# Editing an antibody Fv against a HalOD1 output domain-containing protein

Target, a HalOD1 output domain-containing protein from Natronomonas: MTFLLTLIEAIAMAEDKEPDELDLFLEDHISTEAIQHLDDHDSESWMLQFELPSHTVQIAGDGTILIDGDDEQSTD

Starting Fv, numbered sequentially along each chain: VH: EVQLVQSGAEVKKPGESLKISCKGSGYTFTSYWIGWVRQMPGKGLEWMGIINPDDSDTRYSPSFQGQVTISADKSISTAYLQWSSLKASDTAMYYCARIAPLTGRGFFWGQGTLVTVSS VL: DIQMTQSPSSLSASVGDRVTITCRASQSIDALLNWYQQKPGKAPKLLIYAASSLQSGVPSRFSGSGSGTDFTLTISSLQPEDFATYYCQQSLTSLRTFGQGTKVEVK

All complexes here are modeled, and their binding outcomes are predictions rather than measurements.

## Trial 1: heavy p.Gly106Arg

Problem: Does heavy p.Gly106Arg improve predicted recognition of the target?

Solution: Yes, greatly. Gly106 in CDR-H3 has no steady contact, whereas arginine lies against target Asp20 and Glu21 and forms salt bridges with them. A large side chain reaching this acidic stretch probably helps, though neighboring contacts also shift. This becomes the working design.

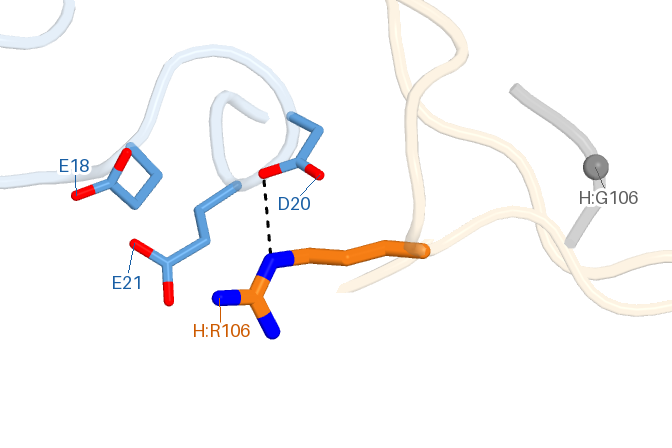
Heavy p.Gly106Arg near target Glu18, Asp20 and Glu21, with the old binder laid onto the new pose, the old side chain gray, the new orange and target residues blue. In every panel, a dashed line is a polar contact in that particular model; the text follows the consensus of the predictions, so the two can differ.

## Trial 2: heavy p.Asn52Asp

Problem: Is the heavy p.Asn52Asp variant predicted to bind less or more avidly than the working design?

Solution: Less avidly. Asn52 in CDR-H2 makes no consistent contact. Aspartate puts a negative charge close to target Asp23, and repulsion is the likely cost. Asparagine stays.

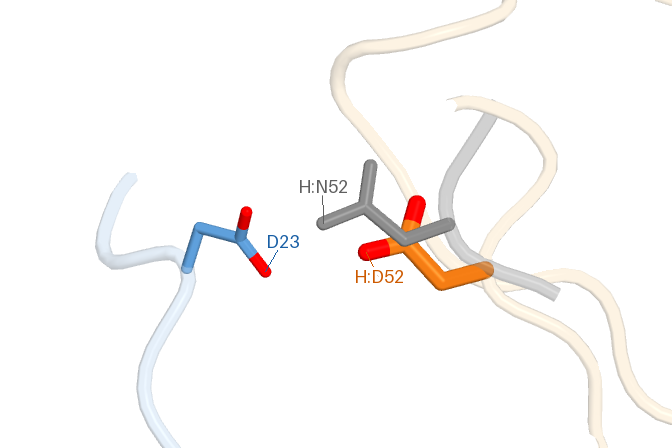
Heavy p.Asn52Asp beside target Asp23.

## Trial 3: light p.Ser94Val

Problem: Would swapping in light p.Ser94Val improve our predicted hit?

Solution: No, it is a large setback. Serine and valine both rest against target Phe25 from CDR-L3, so the contacts explain little. The lost hydroxyl may matter, since Ser94 hydrogen-bonds to target Glu27 in the starting model. Serine stays.

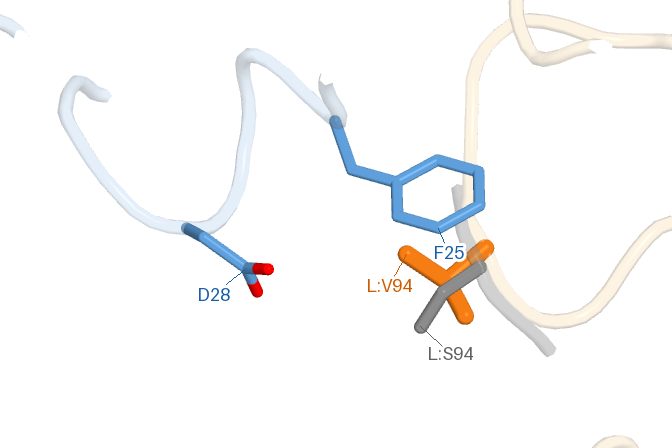
Light p.Ser94Val with target Phe25 and Asp28.

## Trial 4: heavy p.Pro101Lys

Problem: Does heavy p.Pro101Lys confer better recognition in the model?

Solution: No, predicted recognition worsens sharply. Pro101 in CDR-H3 sits against target Leu22 and Leu24. Lysine keeps Leu22 and gains a salt bridge to target Asp23, but leaves Leu24, while heavy Arg106 loses its bridge to target Asp20. Proline's rigid ring may hold the loop in shape, and it is retained.

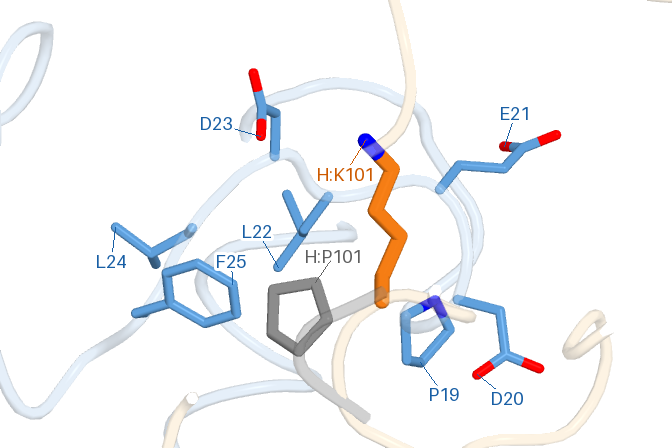
Heavy p.Pro101Lys along target Pro19 to Phe25.

## Trial 5: heavy p.Arg59Ser

Problem: Should we expect heavy p.Arg59Ser to bind less or more avidly?

Solution: Far less avidly. Arg59 in CDR-H2 forms a salt bridge with target Asp28. The serine variant has no reliable pose, so its contacts cannot be read, but a short, neutral side chain presumably cannot replace that pairing. Arginine stays.

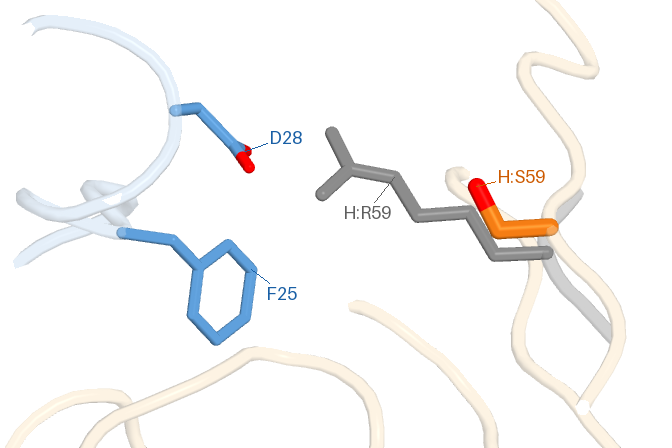
Heavy p.Arg59Ser with target Phe25 and Asp28.

## Trial 6: light p.Asp30Asn

Problem: Would exchanging the working design for light p.Asp30Asn be a predicted improvement?

Solution: No, a severe setback. Asp30 in CDR-L1 hydrogen-bonds to target Thr2 and the backbone of Leu4 and Leu5. With asparagine, the placement of the complex becomes uncertain. Exposed backbone NH groups at the start of a helix favor a carboxylate, which a neutral amide probably imitates poorly. Aspartate stays.

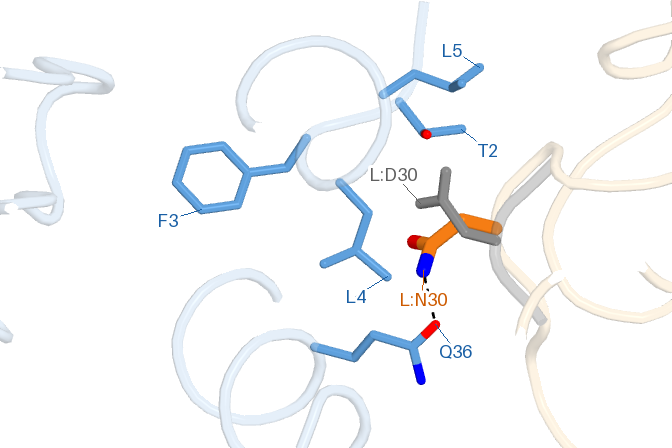
Light p.Asp30Asn with target Thr2 to Leu5 and Gln36.

## Trial 7: heavy p.Gly104Ala

Problem: Does heavy p.Gly104Ala improve computed recognition?

Solution: No, it worsens. Gly104 in CDR-H3 only grazes target Asp20, and alanine finds no steady partner. The contacts offer little explanation, though the loop may need glycine's backbone freedom. The edit is dropped.

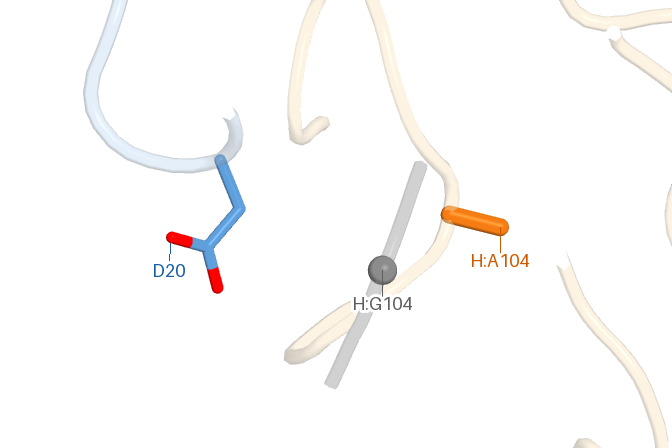
Heavy p.Gly104Ala near target Asp20.

## Trial 8: heavy p.Pro101Trp

Problem: Is heavy p.Pro101Trp expected to bind less or more avidly?

Solution: Less avidly. Tryptophan keeps proline's contacts with target Leu22 and Leu24 and also reaches Ile8 and Leu26. The wider hydrophobic contact brings no benefit, again suggesting that proline's shape matters. Proline stays.

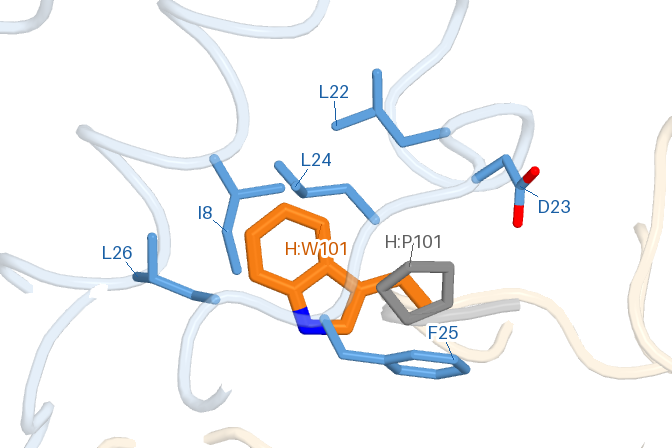
Heavy p.Pro101Trp with target Ile8 and Leu22 to Leu26.

## Trial 9: light p.Gln27Leu

Problem: Would adopting light p.Gln27Leu improve our modeled hit?

Solution: No, it is a lateral change. Gln27 in CDR-L1 merely brushes target Glu33, and leucine makes no lasting contact. This peripheral position seems to contribute little, and the working design is unchanged.

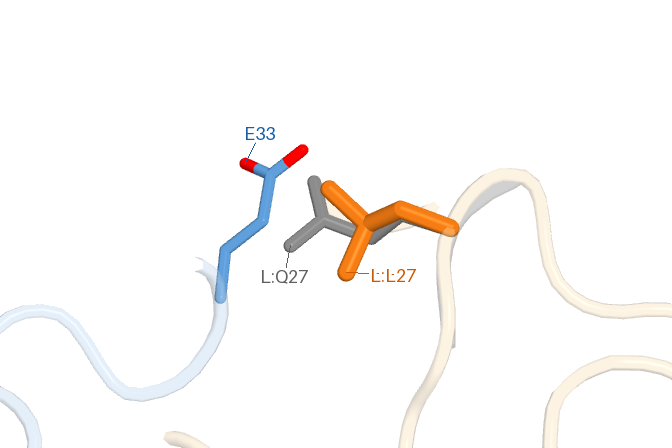
Light p.Gln27Leu near target Glu33.

## Trial 10: light p.Ser28His

Problem: Does light p.Ser28His confer improved predicted recognition?

Solution: No, recognition worsens. Ser28 in CDR-L1 hydrogen-bonds to target Gln36. Histidine does too, adding a backbone bond and packing against that residue. These contacts do not account for the loss; a small side chain may simply fit better. Serine stays.

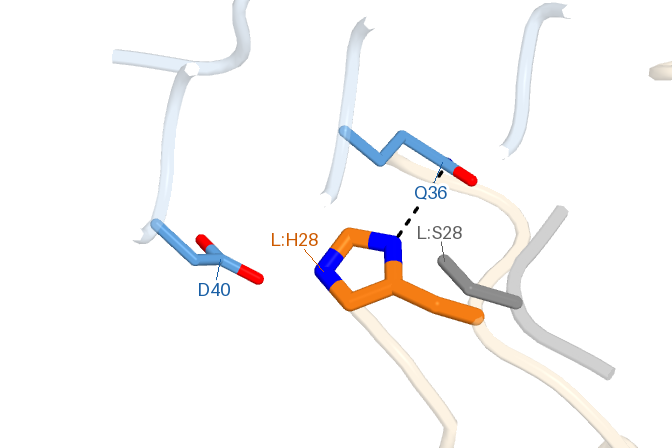
Light p.Ser28His with target Gln36 and Asp40.

## Trial 11: heavy p.Arg106Tyr

Problem: Is heavy p.Arg106Tyr predicted to bind less or more avidly?

Solution: About equally avidly. Tyrosine gives up the salt bridges to target Asp20 and Glu21 but still lies against Asp20, which gains contacts from heavy Thr103 and Arg105. Positive charge therefore seems dispensable here if a large side chain remains. The working design keeps arginine.

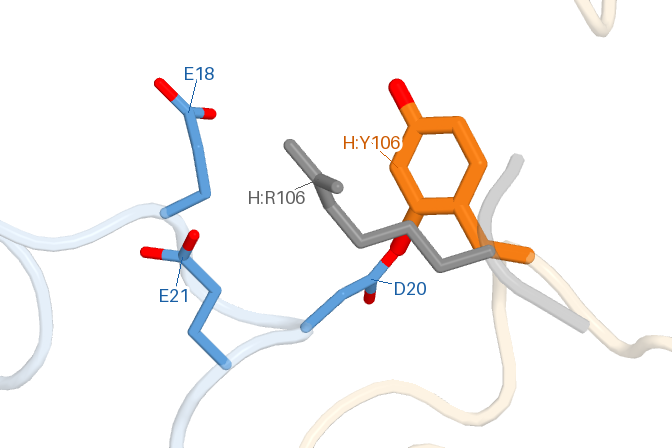
Heavy p.Arg106Tyr with target Glu18, Asp20 and Glu21.

## Trial 12: light p.Leu32Ile

Problem: Would switching to light p.Leu32Ile improve our predicted hit?

Solution: No, it is a sideways move. Leu32 in CDR-L1 contacts target Ile8, while isoleucine lightly touches Leu4, Leu5 and Ile8. Either nonpolar side chain appears to suit this greasy patch. Leucine stays.

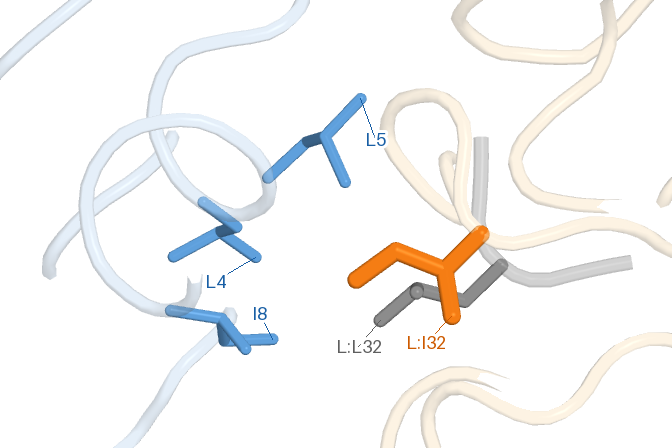
Light p.Leu32Ile with target Leu4, Leu5 and Ile8.

## Trial 13: heavy p.Ile99Phe

Problem: Does heavy p.Ile99Phe improve modeled recognition?

Solution: Yes, it improves. Ile99 in CDR-H3 scarcely reaches target Phe25, whereas phenylalanine packs against it, and heavy Arg59 regains contact with the same ring. Fuller enclosure of this aromatic side chain is the likely benefit. The edit joins p.Gly106Arg in the working design.

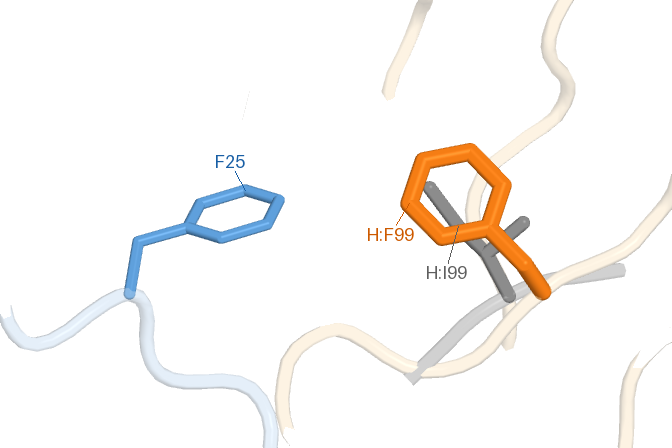
Heavy p.Ile99Phe beside target Phe25.

## Trial 14: heavy p.Leu102Tyr

Problem: Should heavy p.Leu102Tyr be expected to bind less or more avidly?

Solution: More avidly. Leu102 in CDR-H3 nestles among target Ile8, Leu22 and Leu24. Tyrosine keeps the Ile8 contact and hydrogen-bonds to the backbone of target Leu24 and Leu26. It probably suits a site where nonpolar side chains border available backbone groups. The working design takes this edit too.

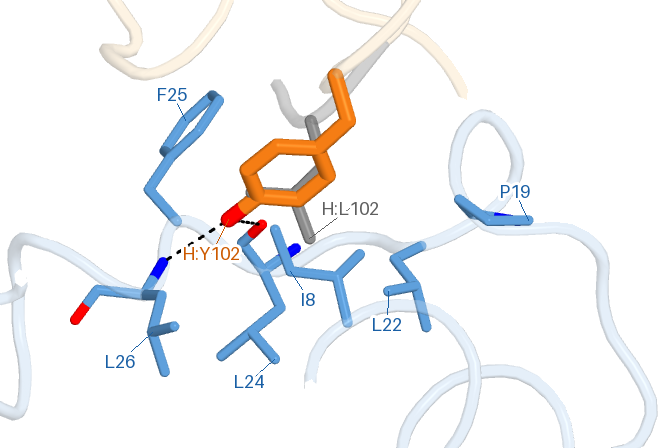
Heavy p.Leu102Tyr with target Ile8, Pro19, Leu22 and Leu24 to Leu26.

## Trial 15: heavy p.Pro101Arg

Problem: Would swapping in heavy p.Pro101Arg improve our computed hit?

Solution: No, it is a setback. Pro101 now touches target Asp20, Leu22 and Phe25. Arginine adds a salt bridge to Asp23 and hydrogen bonds to the Leu22 and Leu24 backbone, but heavy Ala100 and Thr103 lose contacts with target Asp20. As with lysine and tryptophan, new contacts apparently cannot make up for proline's hold on the loop. Proline stays.

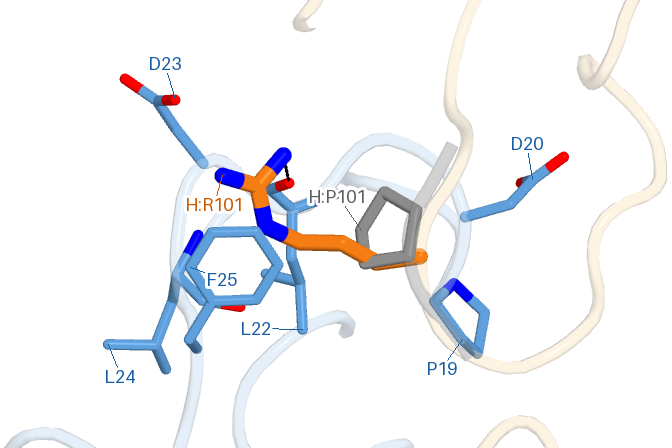
Heavy p.Pro101Arg with target Pro19, Asp20 and Leu22 to Phe25.

## Trial 16: light p.Leu32Asp

Problem: Does light p.Leu32Asp confer better predicted recognition?

Solution: No, recognition is much worse. Leu32 now only skims target Leu5 and Ile8, yet the aspartate variant yields no dependable pose. Since isoleucine is tolerated, the likely trouble is a charge beside a hydrophobic surface. Leucine stays.

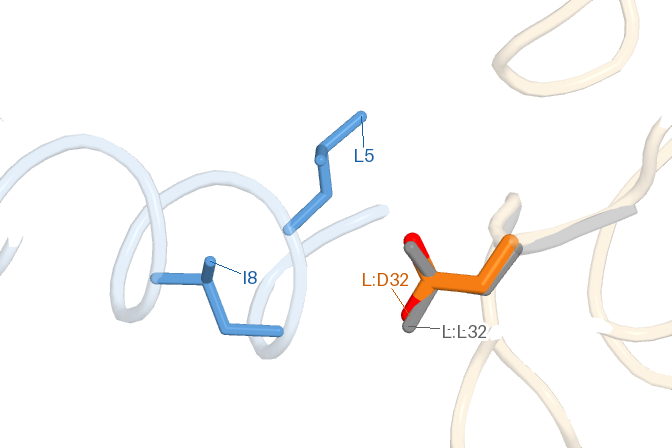
Light p.Leu32Asp near target Leu5 and Ile8, with the variant laid onto the earlier design's pose.

## Trial 17: heavy p.Arg106Gly

Problem: Is heavy p.Arg106Gly predicted to bind less or more avidly?

Solution: Less avidly. Restoring glycine removes the packing and salt bridges with target Asp20 and Glu21, leaving a backbone hydrogen bond to Asp20. A large side chain still seems useful alongside heavy Phe99 and Tyr102, so arginine stays.

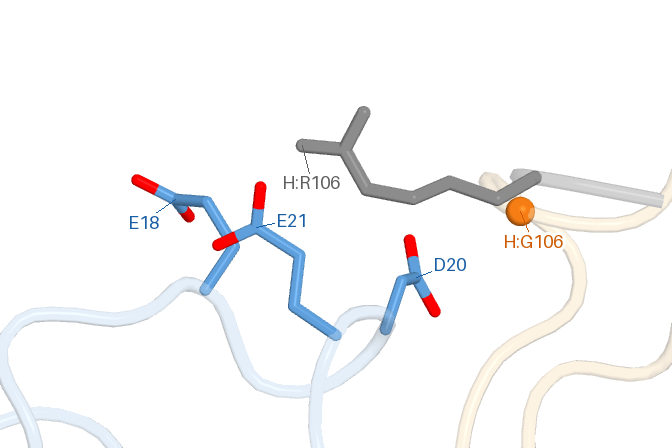
Heavy p.Arg106Gly with target Glu18, Asp20 and Glu21.

## The final design

The best design carries heavy p.Ile99Phe/p.Leu102Tyr/p.Gly106Arg, all in CDR-H3. Its interface is confidently modeled, and it is predicted to bind far better than the starting Fv.

Final sequence: VH: EVQLVQSGAEVKKPGESLKISCKGSGYTFTSYWIGWVRQMPGKGLEWMGIINPDDSDTRYSPSFQGQVTISADKSISTAYLQWSSLKASDTAMYYCARFAPYTGRRFFWGQGTLVTVSS VL: DIQMTQSPSSLSASVGDRVTITCRASQSIDALLNWYQQKPGKAPKLLIYAASSLQSGVPSRFSGSGSGTDFTLTISSLQPEDFATYYCQQSLTSLRTFGQGTKVEVK

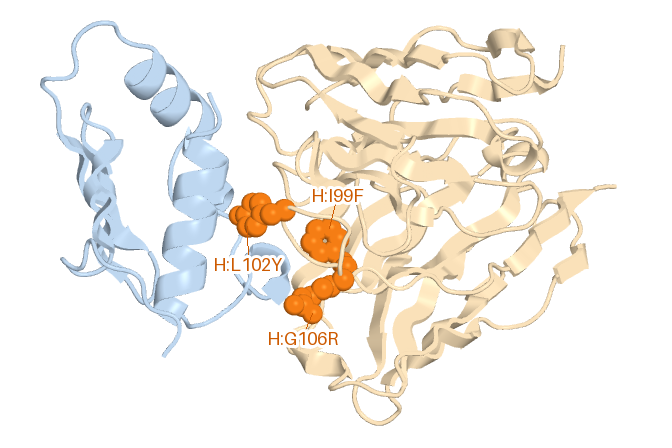
The final complex, with the target pale blue, the binder pale orange and side chains that differ from the start as orange spheres.

## What this target wants from a binder

The predictions favor a CDR-H3 fitted closely to the target stretch from Glu18 to Leu26. Heavy position 106 wants a large side chain against target Asp20, with arginine and tyrosine faring similarly. Phenylalanine at heavy 99 joins heavy Trp33, Ile50 and Arg59 around target Phe25, while tyrosine at heavy 102 combines packing with hydrogen bonds to the target backbone. Heavy Pro101 and Gly104 are best kept, probably for loop shape.

Elsewhere, the models favor heavy Arg59 opposite target Asp28, the carboxylate of light Asp30 at the target's first helix, a nonpolar residue at light 32, and small polar serines at light 28 and 94.

They disfavor negative charge near target Asp23 or against Leu5 and Ile8. Extra contacts alone are a poor guide: larger residues at heavy 101 and light 28 gain them and are still predicted to bind less well.